How does a small protein grip a surface where greasy side chains lie among polar and charged ones? It has to cover the hydrocarbon without crowding it, and compensate any polar group that it takes away from water. That is the problem posed here by an effector-binding domain-containing protein from the Terrabacteria group, and the candidate is an 81-residue helical minibinder. All the structures and binding effects that follow are computed, and none has been measured.

Target sequence: MFEIRVRDVPQQRVVTEEGLHDQAGLQAWLPGAMARVAERARAAGGLLGTVDWPFLERSGRADELVFVVIYEGNPNEGPTEIEVCAVVATGGDRTIEALREAYVRVTKGDVVSGRLGEVYEAIEKWITANGLSVASAPRETYWTDFGAAQDDDEVFDVAFPVT

Starting binder: SERQERQLEMLINFIRGFKEFVDENPELFTEEQLAFAEEVYEKYANRKSVTDEELEELARQMREVLPGHPPAEMFEPLLYR

The binder meets the target mainly through helices 1 and 4. Each mutant is made from the current lead, the best design so far, and judged against it.

Does the swap M10F compromise recognition of the target?

Prediction: No, recognition improves greatly, and this mutant becomes the current lead. Position 10, in helix 1, rests against target Q27 before and after. A flat, rigid ring may cover the glutamine better than a flexible methionine does. Neighbouring changes could also contribute: binder N13 trades its contact with target A24 for a hydrogen bond to Q27, while binder L78 lets go of Q27.

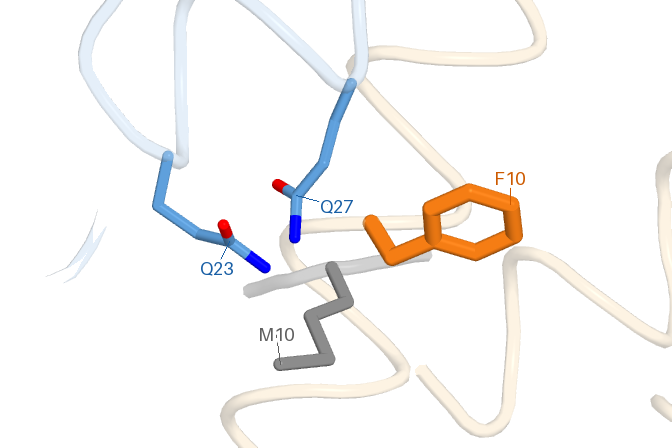
M10F beside target Q23 and Q27, with the old side chain gray, the new one orange and target residues blue. The close-ups each come from a single predicted structure, whose polar contacts are dashed; a bond that most other predictions lack is treated as absent in the text.

Does M74Y leave the target bound more firmly than the current lead does?

Prediction: No, far less firmly. M74, in helix 4, lies against target M34 and Y142, and with tyrosine there the binder cannot be placed reliably. A plausible reading is that this spot suits a slim, bendable chain and has no room for a stiff ring.

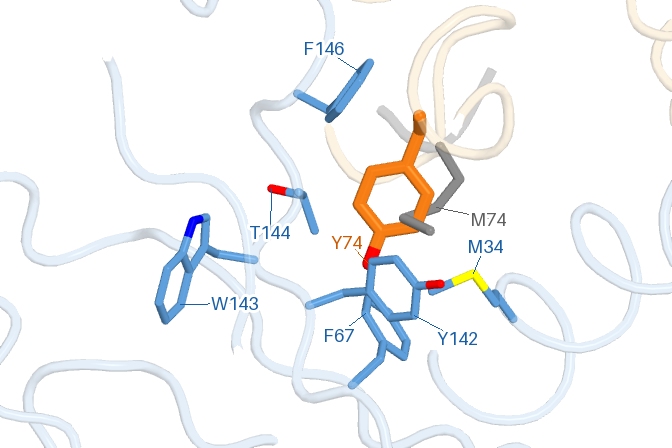
M74Y with nearby target residues, including M34, F67 and Y142.

Is the F21Y mutant worse at binding than the current lead?

Prediction: Yes, much worse. F21, in helix 1, covers G32, A35 and R36 on a target helix. The mutant has no trustworthy bound structure, so the cause is uncertain. Glycine and alanine let a ring approach closely, which may leave an added hydroxyl without space or a partner.

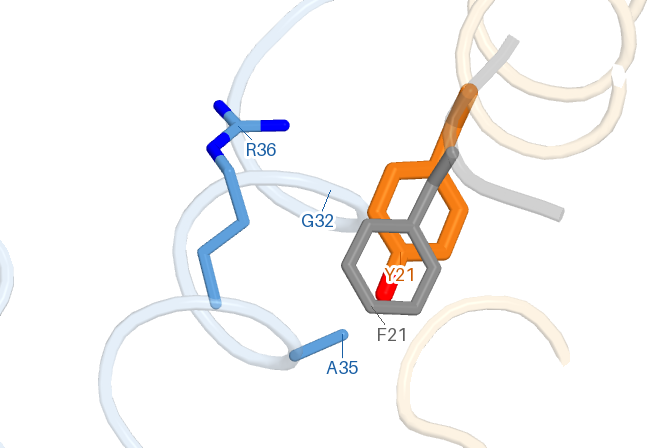
F21Y beside target G32, A35 and R36.

Is the interaction with the target likely to be reinforced by L78I?

Prediction: No, it is likely to be severely undermined. L78, in helix 4, touches target L30 in the current lead, whereas the mutant's position on the target is uncertain. Isoleucine is as large and as greasy as leucine but branches nearer the backbone, so shape is the probable difficulty.

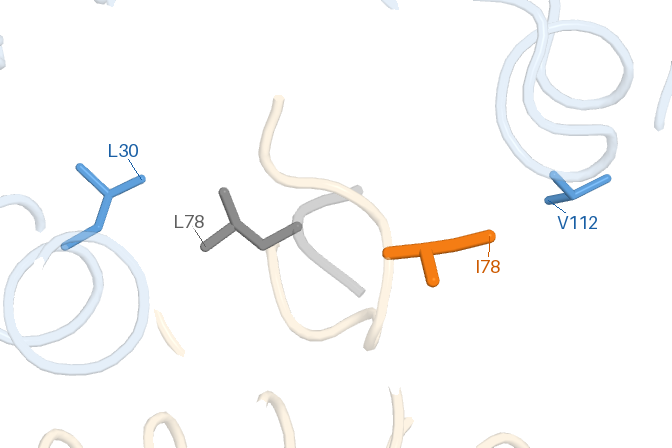
L78I laid onto the current lead's pose, with target L30 and V112.

Which better describes the E73M mutant: a stronger binder than the current lead, or a weaker one?

Prediction: A much stronger binder, and the swap is kept. E73, in helix 4, only grazes target F146, while methionine reaches target M34, F67 and Y142. Elsewhere, binder R63 regains a hydrogen bond to the backbone of target G147. The benefit could come from the new nonpolar packing, from removing a negative charge near target E64, or from both.

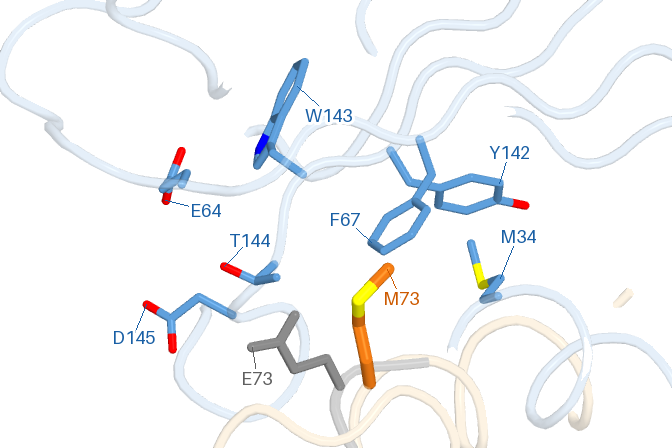
E73M among target residues including M34, E64, F67 and Y142.

Does P71Y compromise recognition of the target?

Prediction: No, recognition improves, and this mutant takes over as the current lead. The proline, in helix 4, touches target P31. Tyrosine keeps that contact, extends over target G32 and forms a hydrogen bond to its backbone. This swap alone cannot tell us whether the ring or the hydroxyl matters more.

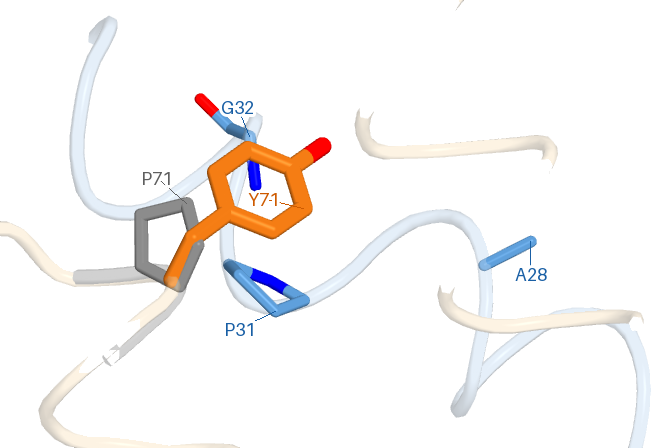
P71Y beside target A28, P31 and G32.

Would you expect Y80V to hold the target more firmly than the current lead does?

Prediction: No, less firmly. Y80, at the end of helix 4, leans on target V111 and V112. Valine touches both too, but presumably covers less of them, and its branched shape is less favorable in a helix. Binder L78 also loses contact with target L26.

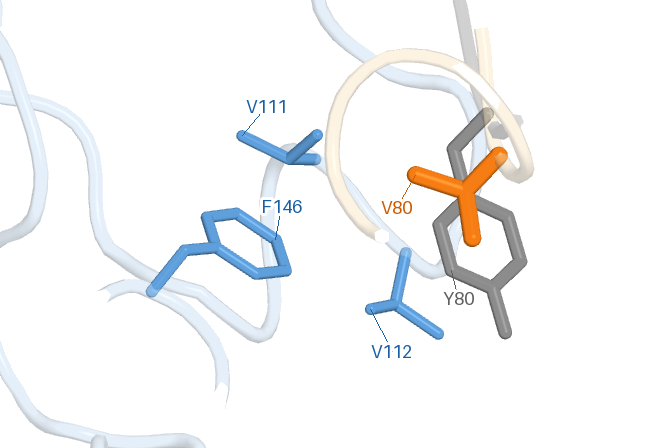
Y80V with target V111, V112 and F146.

Is the P77L mutant worse at binding than the current lead?

Prediction: No, they are comparable, and proline stays. P77, in helix 4, meets target F146, and leucine adds target Y142 and F156. Meanwhile, binder M73 loses its hold on target F67 and Y142, so packing gained in one place may be paid for in another.

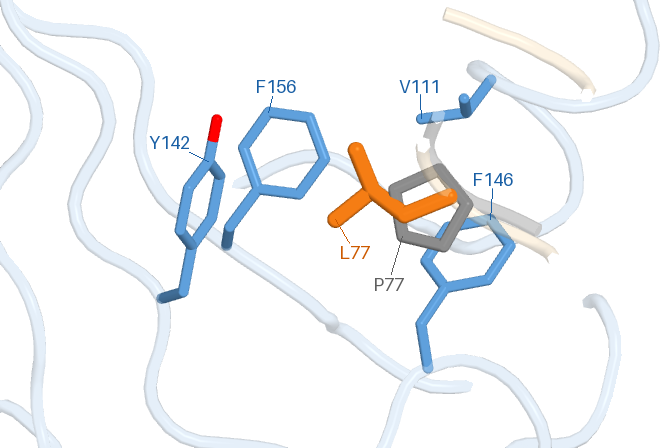
P77L with target V111, Y142, F146 and F156.

Is P77Y likely to reinforce the interaction?

Prediction: No, it likely leaves it as it is, and the swap is not kept. Tyrosine lies against target F146 and F156 and forms hydrogen bonds to target E140 and Y142, while binder E76 gains a salt bridge to target K108. These contacts do not explain the tie. Perhaps the new polar bonds only repay the cost of stripping water from the groups involved.

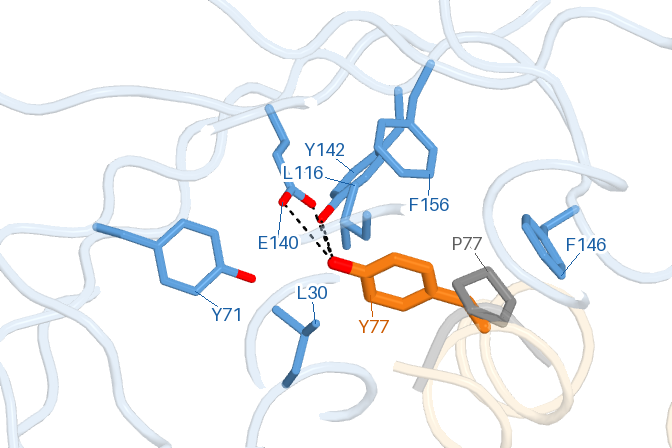
P77Y among target residues including E140, Y142, F146 and F156.

Is the N13F mutant better described as a stronger binder than the current lead, or a weaker one?

Prediction: A far weaker one. N13, in helix 1, touches target A24 and forms a hydrogen bond to target Q27. Phenylalanine keeps the A24 contact but cannot make the bond, and binder L78 slips off target L26. The glutamine's amide seems to need a compact polar partner here.

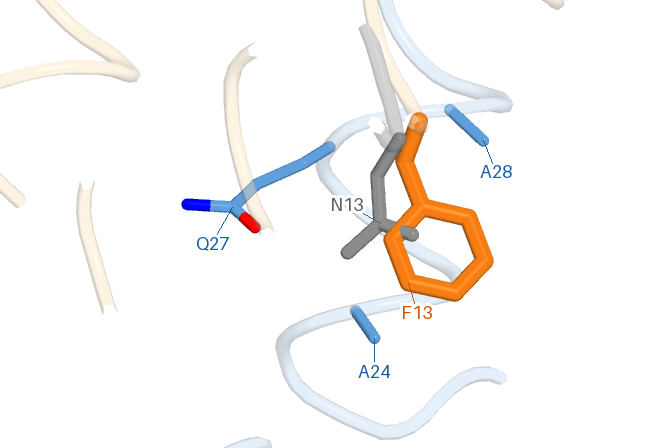
N13F beside target A24, Q27 and A28.

Does L78F compromise recognition of the target?

Prediction: Yes, recognition is compromised. In the current lead, L78 sits against target L26 and P31. Phenylalanine touches these and target Q27 and L30 as well, so lost contacts cannot account for the result. Together with L78I, it suggests that leucine's particular shape fits this stretch of helix.

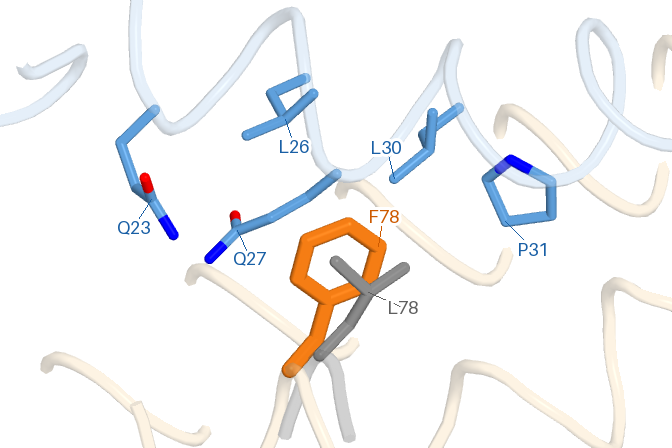
L78F with target Q23, L26, Q27, L30 and P31.

Does L78H leave the target more firmly bound than the current lead does?

Prediction: No, much less firmly. Histidine gives up leucine's packing and merely brushes target L26 and L30, while binder Y80 loses target V111. A polar ring is probably a poor match for this hydrocarbon surface in both shape and chemistry.

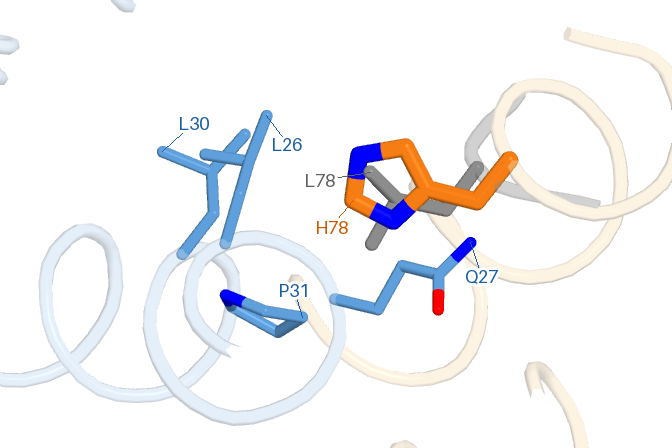
L78H with target L26, Q27, L30 and P31.

Is the M73K mutant worse at binding than the current lead?

Prediction: No, the two are comparable, and methionine is retained. Lysine abandons target M34, F67 and Y142 and forms a salt bridge with target E64. Packing and charge pairing appear to be alternative solutions. Since both residues lack the original glutamate's negative charge, its removal may explain part of the gain from E73M.

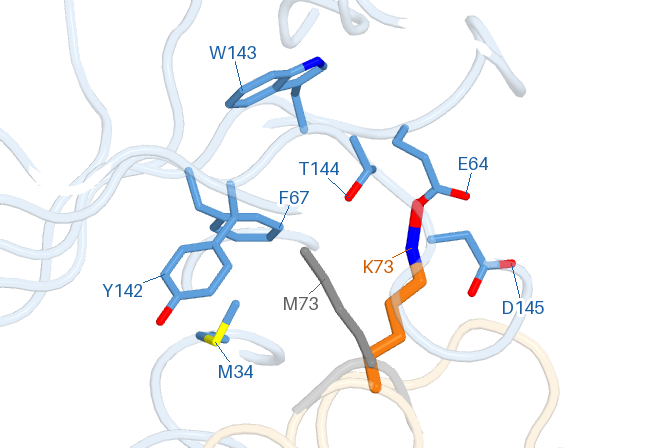
M73K among target residues including M34, E64, F67 and Y142.

Is the interaction likely to be reinforced by M74W?

Prediction: No, it is likely to be badly undermined. Tryptophan keeps methionine's contacts with target P31, M34 and Y142 and adds L30 and V69, but binder M73 loses Y142. As with tyrosine at this position, a bulky ring may strain a closely fitted part of the interface. Touching more residues need not mean fitting them better.

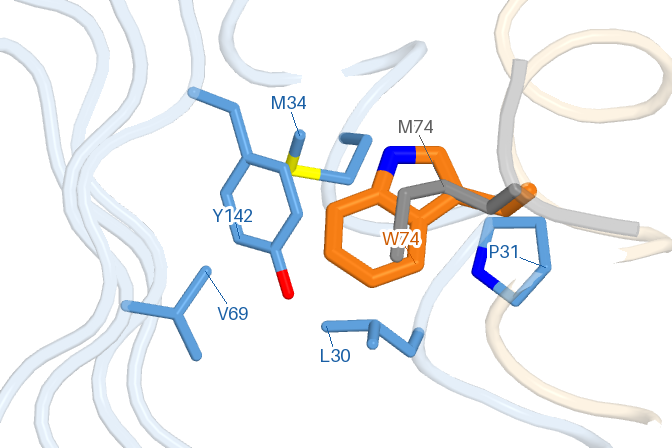
M74W with target L30, P31, M34, V69 and Y142.

Which is the F14S mutant: a stronger binder than the current lead, or a weaker one?

Prediction: A much weaker one. F14, in helix 1, lies against target P31, and aromatic rings generally pair well with proline. Serine makes no lasting contact. The hydrogen bonds from binder N13 to target Q27 and from binder Y71 to target G32 also disappear, suggesting that the ring helps hold its neighbours in place.

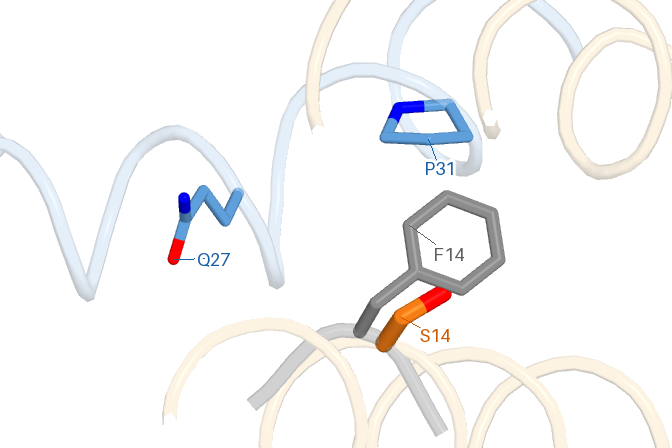
F14S beside target Q27 and P31.

Does the binder swap Y71F compromise recognition?

Prediction: No, recognition is essentially unaffected, and the current lead keeps its tyrosine. Phenylalanine still covers target P31 and G32 but has no hydroxyl to bond to the backbone. The earlier gain from P71Y therefore probably owes more to replacing proline with an aromatic ring than to the hydrogen bond.

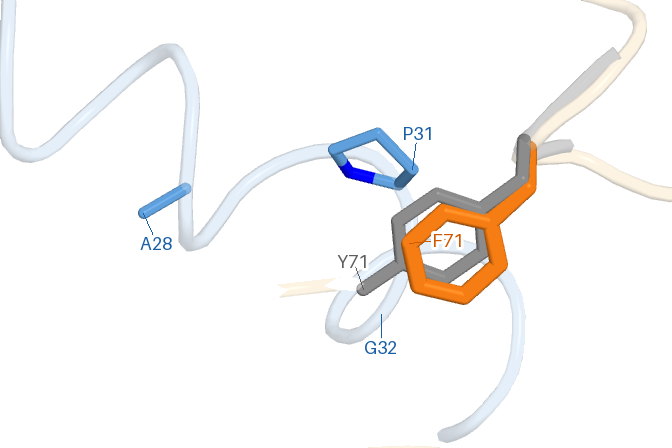
Binder Y71F beside target A28, P31 and G32.

Would you expect E76R to leave the target bound more firmly than the current lead does?

Prediction: No, far less firmly. E76, in helix 4, rests on target F146. Arginine does the same but brings a positive charge close to target K108, making repulsion the likely cause.

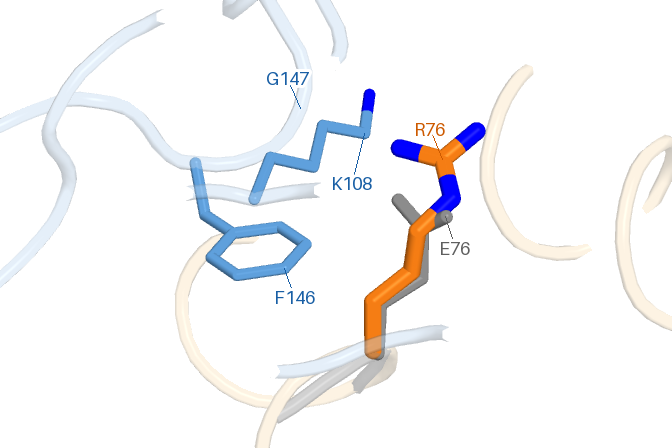
E76R with target K108, F146 and G147.

Is the E76Q mutant worse at binding than the current lead?

Prediction: No, they are comparable, and glutamate remains. Neutral glutamine preserves the contact with target F146. The negative charge thus seems dispensable, which supports the idea that arginine's penalty comes from what it introduces.

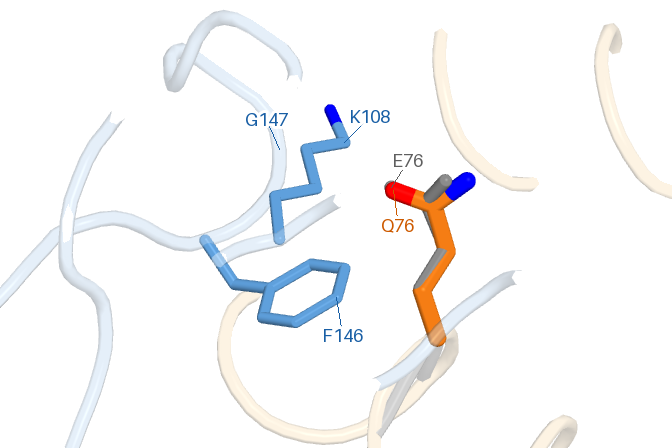
E76Q with target K108, F146 and G147.

The best design overall is M10F/P71Y/E73M, which is predicted to bind far better than the starting binder and has a confidently modelled interface.

Final binder: SERQERQLEFLINFIRGFKEFVDENPELFTEEQLAFAEEVYEKYANRKSVTDEELEELARQMREVLPGHPYAMMFEPLLYR

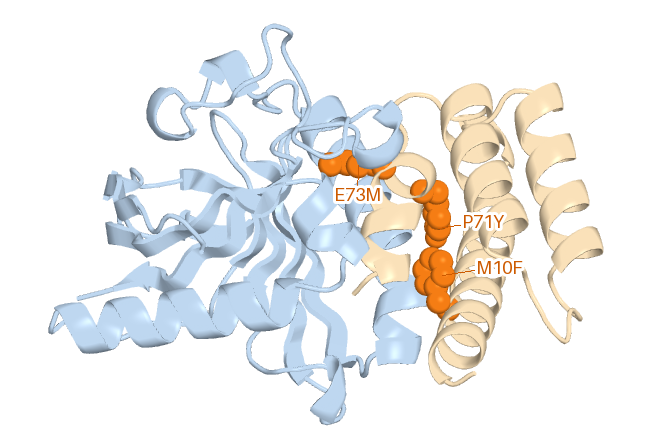
The final complex, with the target pale blue, the binder pale orange and the side chains of M10F/P71Y/E73M as orange spheres.

For this target, the predictions favor aromatic rings laid along the helix that carries Q27, P31 and G32. The binder supplies them as phenylalanine at 10, 14 and 21, and either tyrosine or phenylalanine at 71. Among these rings, asparagine at 13 gives target Q27 a polar partner. In binder helix 4, the favored residues are flexible methionine at 74 against target M34 and Y142, leucine at 78 against target L26 and P31, and tyrosine over valine at 80 against target V111 and V112.

Other binder positions allow more choice: methionine or lysine at 73, glutamate or glutamine at 76, and proline, leucine or tyrosine at 77. Binder R63, P70 and R81 also meet the target, the last through a salt bridge to E140, but no swap tests their importance. The predictions argue against glutamate at 73 and arginine at 76, each near a like charge on the target. They also disfavor bulky rings at 13 or 74, a hydroxyl on the ring at 21, loss of the ring at 14, and isoleucine, phenylalanine or histidine at 78.